User: What is the target, and where does the antibody Fv sit on it?

Target: MKKDNKTDKFKAKKKSKKKSKKKKQKKLIGNFKITAYCIHGRTASGTTTTANRTIAADPSVLPYGTEVVINGRTYVVEDTGGAIKNNRIDIYMSTYDEAIQWGVKNVDVYYAK

Starting heavy (HC) and light (LC) chains: VH: QVQLVQSGAEVKKPGSSVKVSCKASGGSFRYFAVSWVRQAPGQGLEWMGWITAVLGRPNYAQKFQGRVIITADESSNTAYMELNSLKSEDTAVYYCAKITSEIDPDDPNYVALYLDIWGQGTMVTVSS VL: DIVLTQTPLSLPVSLGDQASISCRSSQSLLYSNGNSYLHWYLQKPGQSPKLLIYKVSNRASGVPDRFSGSGSGTDFTLKISRVEAEDLGVYFCSQGDSDMVFTFGAGTKLELK

Co-folded model of the target and the binder:
Amino acid sequence: MKKDNKTDKFKAKKKSKKKSKKKKQKKLIGNFKITAYCIHGRTASGTTTTANRTIAADPSVLPYGTEVVINGRTYVVEDTGGAIKNNRIDIYMSTYDEAIQWGVKNVDVYYAK
Amino acid sequence: QVQLVQSGAEVKKPGSSVKVSCKASGGSFRYFAVSWVRQAPGQGLEWMGWITAVLGRPNYAQKFQGRVIITADESSNTAYMELNSLKSEDTAVYYCAKITSEIDPDDPNYVALYLDIWGQGTMVTVSS
Amino acid sequence: DIVLTQTPLSLPVSLGDQASISCRSSQSLLYSNGNSYLHWYLQKPGQSPKLLIYKVSNRASGVPDRFSGSGSGTDFTLKISRVEAEDLGVYFCSQGDSDMVFTFGAGTKLELK
Repeated sequence: MKKDNKTDKFKAKKKSKKKSKKKKQKKLIGNFKITAYCIHGRTASGTTTTANRTIAADPSVLPYGTEVVINGRTYVVEDTGGAIKNNRIDIYMSTYDEAIQWGVKNVDVYYAK
Repeated sequence: QVQLVQSGAEVKKPGSSVKVSCKASGGSFRYFAVSWVRQAPGQGLEWMGWITAVLGRPNYAQKFQGRVIITADESSNTAYMELNSLKSEDTAVYYCAKITSEIDPDDPNYVALYLDIWGQGTMVTVSS
Repeated sequence: DIVLTQTPLSLPVSLGDQASISCRSSQSLLYSNGNSYLHWYLQKPGQSPKLLIYKVSNRASGVPDRFSGSGSGTDFTLKISRVEAEDLGVYFCSQGDSDMVFTFGAGTKLELK
């Protein structure tokens, strides 16, 4: 046997709370044209392509080993190529379908620090 | 469904250069890796190098380092192999082939690489 | 550098024969997980090579089941249960490693007696 109690009287005491507003301030690097690639193997920096880690970038803009945040995920600059210059980034993805679904996006990129 | 069509046969003199084209259709060339392999008459297969179209980064076999230039043009879906300072021993059929790469599921540092689609070949004859 | 040694270099057969081709690697192709990656190509007379078997034992699309591959580490075998006329040509074993280096065996010519 179920019994519903409808009691809607609350005595609310509103107290002013001092809240420390601690907002993570990410350092913006810039807006990048971001595409994807899915060719597995040794990167230009000598690592192996790894999903959710490896990106290709222009090393004169973002040196190898630089950690960046793209859409909330941290990546590491490990790769490059003659087509990857200036504000271009390619994200390594483990499958062709993932790379196709990413398409082409212009995204603000931040230092992970 | 992926097809690779190469440029026609060439006859060259020693000391000159040759540039062979490889046009892809049926698939997204942007995501291809294209390998170049040659075969001298009556001989086996010799790998020369490869390029990824999306990165535009070539990788060369040590034997051909300094003599070969491999490029890709995404707008025309075409890869190129240029071989300089030709010698009579460079007489061969030159093939382009699409690389398929697969990560070992248990260790991403290990990658299987094989050539699943081949062009028809381009005969290059170097004679004085 | 990895050297792939094929035996025999010439294999004369009658149609309907079973054929066996060996490929030996100068270095183990065995990964820590127990897998090896060795591939086979068939070059029919006047044609370009075509993928026959990939990753030791997987038949490429359209390859009949009379072809089988086996082996691990340094020793690999291609078998044809009943040779047909369309099977004549040169068979190459091959590997591509994580350093993006491809190597080929010298080839085995399957030909009629």

Model: It is a 3D domain-containing protein from Eubacterium sp., possibly just one domain. The site spans target T35 to T48, D79 to D90, and a helix bearing Y96, A99 and I100. Numbering is sequential along each chain, without an antibody scheme. Every structure and binding outcome here is computed by a predictive model rather than measured.

User: The first trial is HC S to L at position 28, in CDR-H1, where serine grazes target Y96 and I100. What happens?

Model: The predicted effect is positive, making this the parent, the best design so far. Leucine rests against target I100, probably gaining from hydrophobic burial, although HC S101 loses a hydrogen bond.

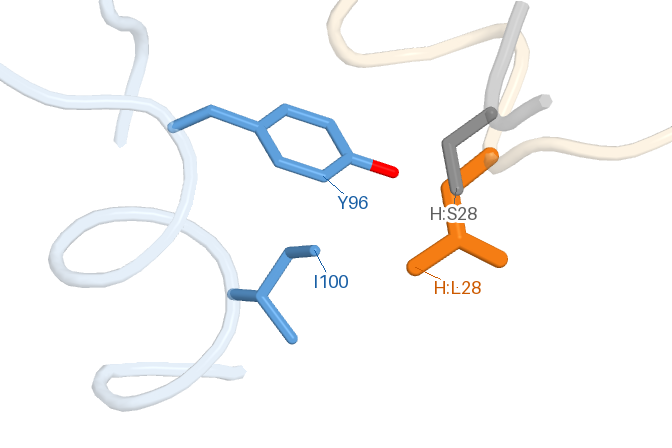
HC S to L at position 28, with the old side chain gray, the new orange, and target Y96 and I100 blue. Only one of the repeated predictions is pictured each time, with dashes for its possible hydrogen bonds; only those that persist from model to model count as bonds in the text.

User: What about HC L to V at position 55, in CDR-H2? Leucine contacts target Y37, I84 and D90, and its backbone bonds to G82 and A83.

Model: It comes out far behind in the prediction, with no reliable placement. Shorter, beta-branched valine may fail to fill that pocket.

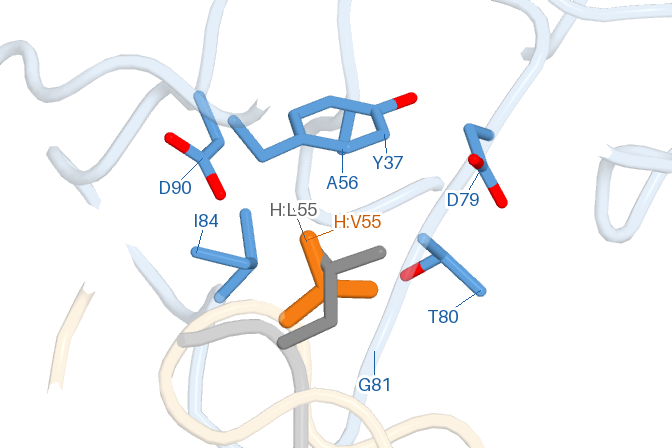
HC L to V at position 55, near target Y37, I84 and D90.

User: And HC L to Y at position 113, in CDR-H3, which brushes target H40?

Model: That is inferior by the score. Tyrosine hydrogen-bonds to the H40 backbone, so the contacts do not explain the decline.

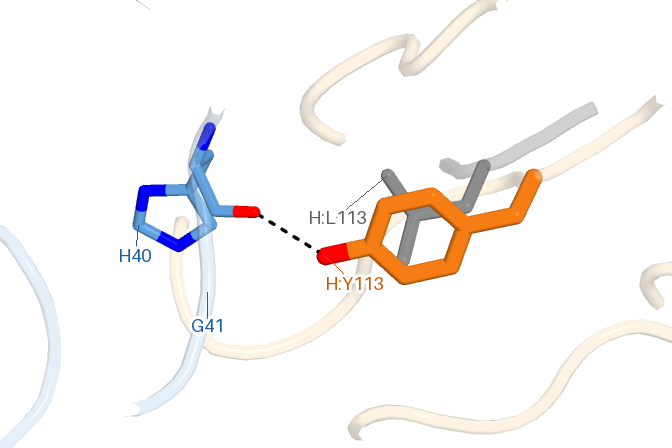
HC L to Y at position 113, beside target H40 and G41.

User: Suppose we combine HC V to R at position 54, HC P to D at 108 and LC S to R at 98. Valine leans on target Y37, proline skims H40 and T48, and serine's backbone bonds to R42.

Model: The predicted effect is strongly negative, and the binding mode becomes uncertain. Three charges arrive together, so none can be singled out.

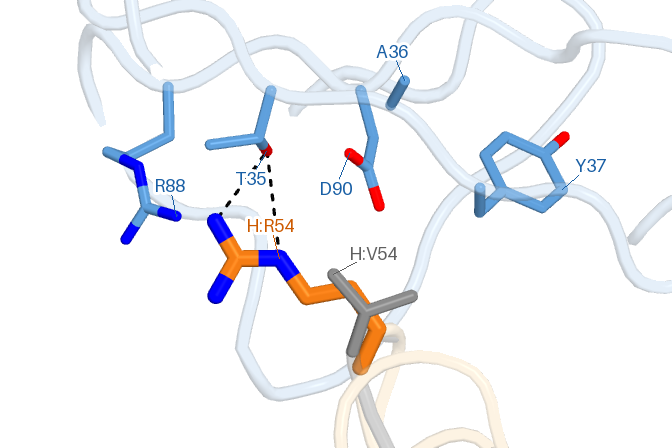
HC V to R at position 54, near target Y37, R88 and D90.

User: What does HC V to R at position 54 do alone, replacing the valine against target Y37?

Model: It is far inferior by the score, with no dependable complex. HC R30 already lies near target R88, so another arginine may crowd in too much positive charge.

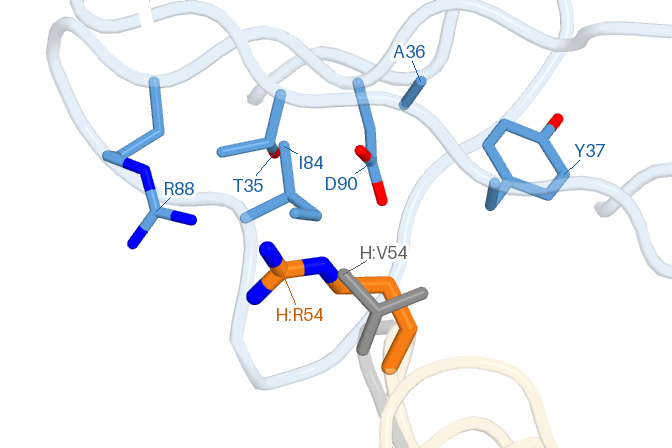
HC V to R at position 54, near target T35, Y37 and R88.

User: Now take HC V to R at position 54, S to Y at 101 and L to Y at 113. Valine meets target Y37, serine grazes C38 to H40, and leucine brushes H40.

Model: This falls far behind in the prediction, without a settled placement. The tyrosines do not rescue the arginine here.

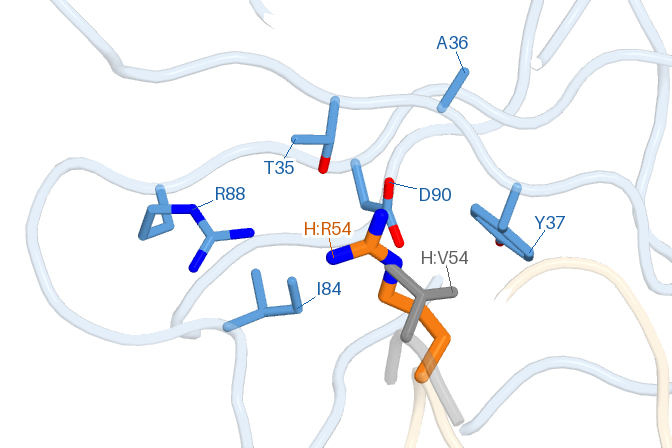
HC V to R at position 54, near target Y37, I84 and R88.

User: How about HC T to I at position 52, S to Y at 101 and P to D at 108? Threonine contacts target I39, serine grazes C38 to H40, and proline skims H40 and T48.

Model: The predicted effect is heavily negative. With the docking uncertain, this trial cannot identify the cause.

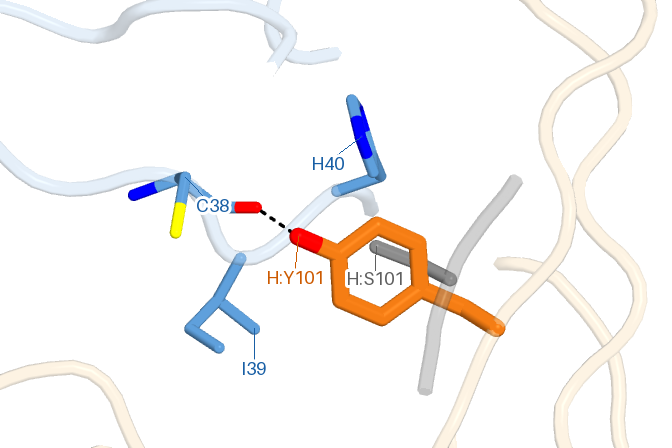
HC S to Y at position 101, beside target C38, I39 and H40.

User: Consider HC G to Y at position 56, HC R to Y at 57 and LC M to I at 100. Glycine grazes target G82 and A83, and methionine I39 and H40. Arginine salt-bridges D79, bonds to the T80 backbone and contacts G81.

Model: The variant is much inferior by the score and cannot be placed reliably. Losing the salt bridge or crowding the target's glycine-rich loop could contribute.

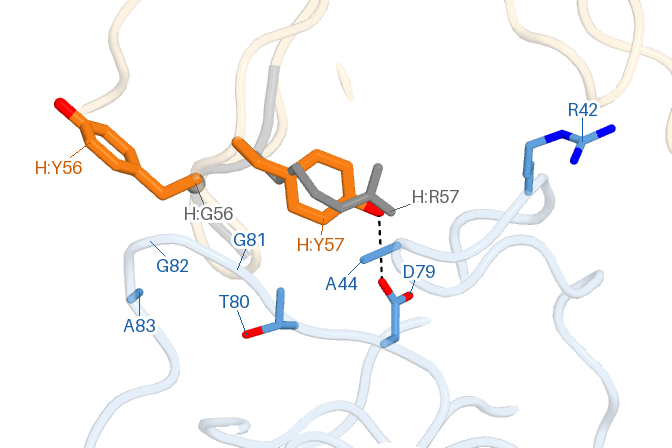
HC G to Y at position 56 and R to Y at 57, near target D79 to A83.

User: What of HC Y to R at position 31, S to V at 101 and I to V at 103? Tyrosine lies against target Y96, A99 and I100, serine grazes C38 to H40, and isoleucine contacts H40 and S94.

Model: They come out far behind in the prediction, leaving no trustworthy arrangement. Arginine plausibly suits the hydrophobic helix face poorly, though the valines may share the blame.

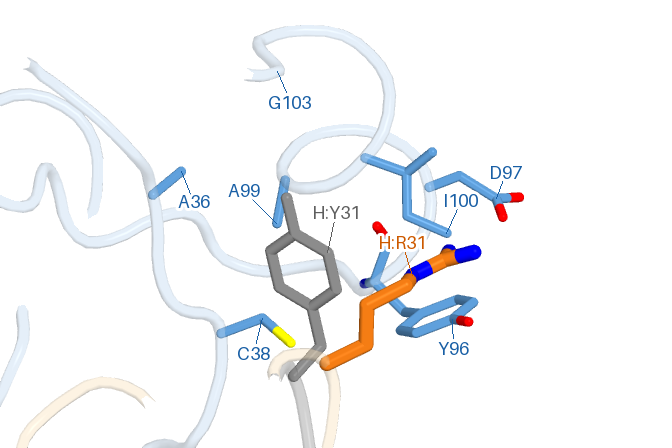
HC Y to R at position 31, laid onto the parent's pose near target Y96, A99 and I100.

User: Next is HC T to I at position 52, P to E at 58 and S to Y at 101. Threonine contacts target I39, proline has no consistent partner, and serine grazes C38 to H40.

Model: This is superior by the score and becomes the parent. Isoleucine keeps the I39 contact, while tyrosine covers target I39 and H40 and bonds to the H40 backbone. Glutamate finds no lasting partner. HC R30 gains a bond to target T35, while HC L28 leaves I100. Fuller burial of I39 may help, but no mutation is isolated.

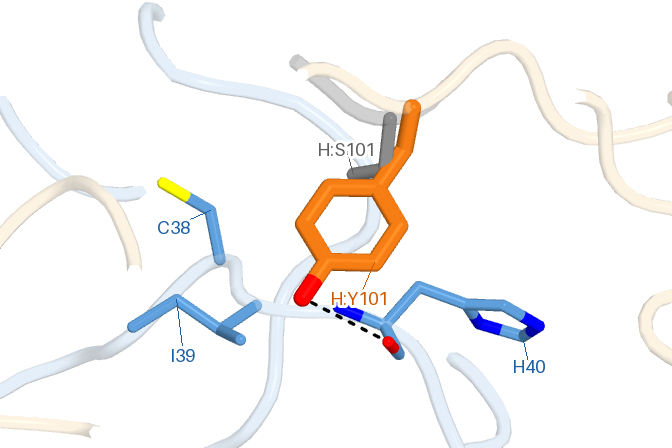
HC S to Y at position 101, against target C38, I39 and H40.

User: On this parent, how does HC V to R at position 54 fare? Valine still meets target Y37.

Model: The predicted effect is sharply negative, with no credible placement. HC R30 remains, consistent with charge crowding.

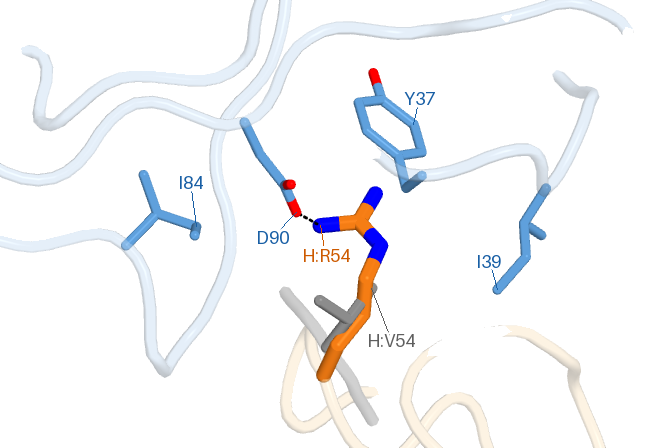
HC V to R at position 54, near target Y37, I39 and D90.

User: And HC P to D at position 108, whose backbone now bonds to target H40?

Model: It lands far behind in the prediction. That bond survives, but HC N109 loses its bond to target T48, and HC R57 leaves A44. Proline's rigidity probably shapes CDR-H3, which could also explain the earlier combinations containing this aspartate.

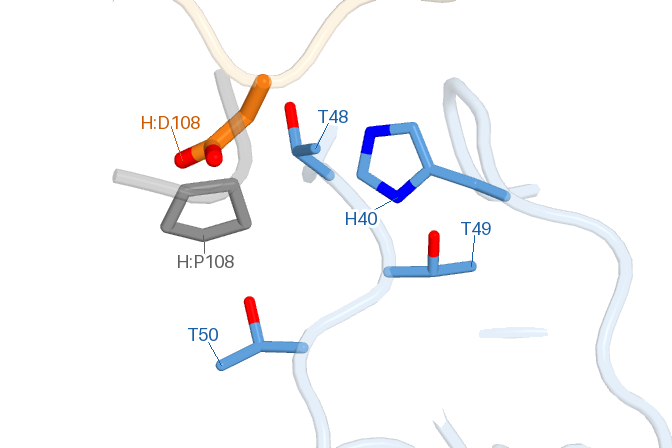
HC P to D at position 108, near target H40 and T48.

User: Take HC R to V at position 30, V to R at 54 and L to Y at 113. Arginine bonds to target T35 near R88, valine meets Y37, and leucine has no regular contact.

Model: The combination comes out ahead in the prediction and is the new parent. HC V30 makes no lasting contact, but HC R54 lies along target T35, Y37 and D90 and bonds to the A36 backbone. HC Y113 bonds to the H40 backbone, and HC L28 and F32 engage Y96.

Every earlier design with HC R54 retains R30, including one with Y113. Removing R30 therefore probably relieves repulsion and frees space, though that mutation is not isolated.

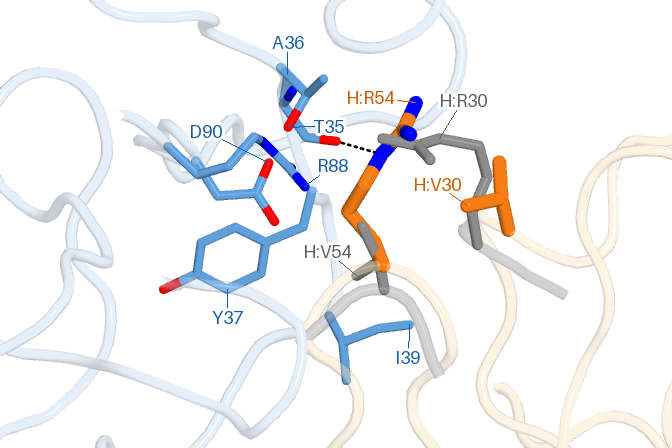
HC R to V at position 30 and V to R at 54, near target T35, Y37, R88 and D90.

User: What about HC R to Q at position 54, R to P at 57 and Y to F at 101? R54 spans target T35 to Y37 and D90, R57 holds D79 and T80, and Y101 covers I39 and H40 while bonding to the C38 backbone.

Model: By the score it is greatly inferior, and its placement is unresolved. Removing two charges near target aspartates, plus a hydroxyl, likely strips away polar anchors.

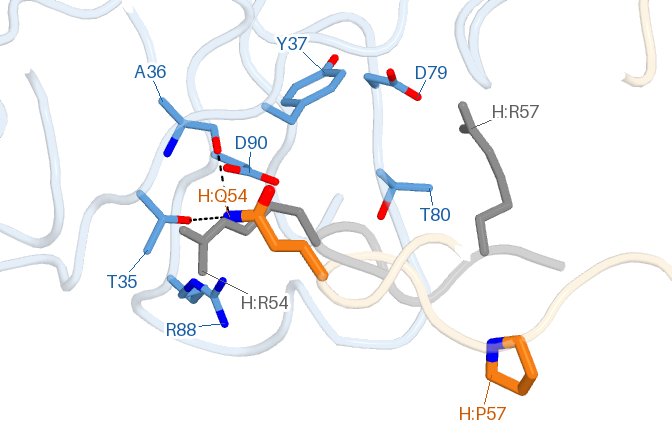
HC R to Q at position 54 and R to P at 57, near target Y37, D79 and D90.

User: And HC G to E at position 27, which lightly touches target Y96?

Model: The predicted effect is negative. Glutamate contacts Y96, but HC F32 loses that residue and HC A33 loses target I39. CDR-H1 may need glycine's flexibility.

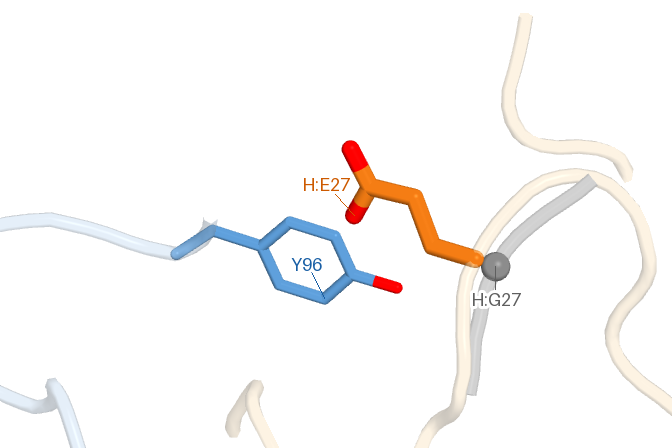
HC G to E at position 27, beside target Y96.

User: How about HC L to F at position 28, I to Y at 52 and I to Y at 103? Leucine's backbone bonds to target Y96, and the isoleucines contact I39 and H40 respectively.

Model: It comes out about level in the prediction, so the parent stays. All three keep those contacts. HC F28 adds target I100, and HC Y52 adds Y37 and a bond to the C38 backbone. HC F32 and A33 lose contacts and R54 its A36 bond, perhaps cancelling the gains.

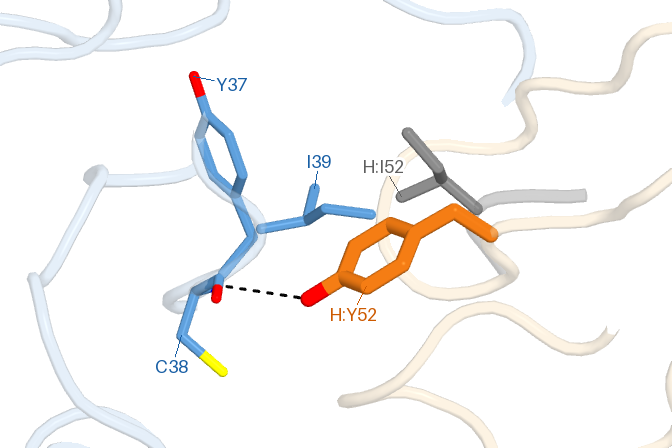
HC I to Y at position 52, beside target Y37, C38 and I39.

User: Consider HC A to P at position 33, R to V at 54 and Y to S at 101. Alanine contacts target I39, arginine spans T35 to Y37 and D90, and tyrosine engages C38 to H40.

Model: The predicted effect is markedly negative. Proline keeps target I39, but valine only skims its neighbours, and serine holds H40 without covering I39. The smaller side chains probably leave the interface underfilled.

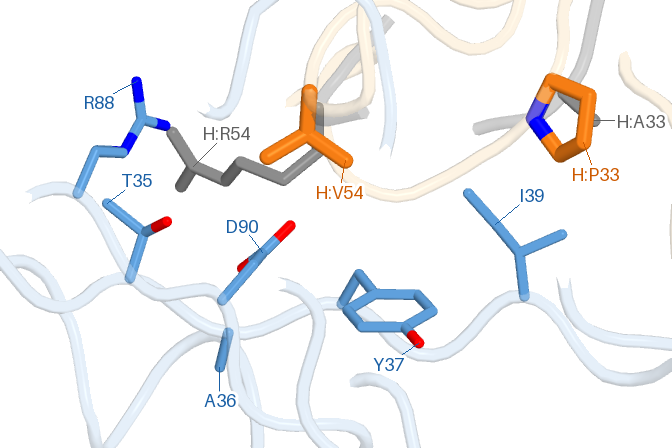
HC A to P at position 33 and R to V at 54, near target Y37, I39 and D90.

User: Which design is best overall, and what does this target want?

Model: The best carries HC S to L at position 28, R to V at 30, T to I at 52, V to R at 54, P to E at 58, S to Y at 101 and L to Y at 113. It is far ahead of the start in the prediction, with a confidently modelled interface.

Its sequences: VH: QVQLVQSGAEVKKPGSSVKVSCKASGGLFVYFAVSWVRQAPGQGLEWMGWIIARLGRENYAQKFQGRVIITADESSNTAYMELNSLKSEDTAVYYCAKITYEIDPDDPNYVAYYLDIWGQGTMVTVSS VL: DIVLTQTPLSLPVSLGDQASISCRSSQSLLYSNGNSYLHWYLQKPGQSPKLLIYKVSNRASGVPDRFSGSGSGTDFTLKISRVEAEDLGVYFCSQGDSDMVFTFGAGTKLELK

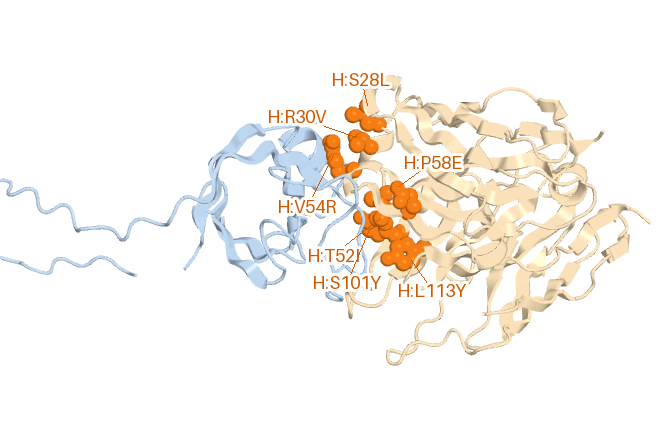
The final complex, with the target pale blue, the binder pale orange and mutated side chains as orange spheres.

The predictions favor hydrophobic or aromatic HC side chains at 28, 31 and 32 by the target helix, and at 52, 101 and 103 over I39 and H40, with tyrosine at 101 also bonding to backbone. Some of this support comes only from grouped mutations. They favor HC L55 in the Y37 and I84 pocket, and HC R54 along Y37 and D90 when position 30 is valine. The modelled salt bridges join HC R57 to target D79 and LC D99 to target R42.

They disfavor pairing arginines at HC 30 and 54, shortening L55, and replacing G27 or P108 with acidic residues, even where the new residue keeps or adds a contact.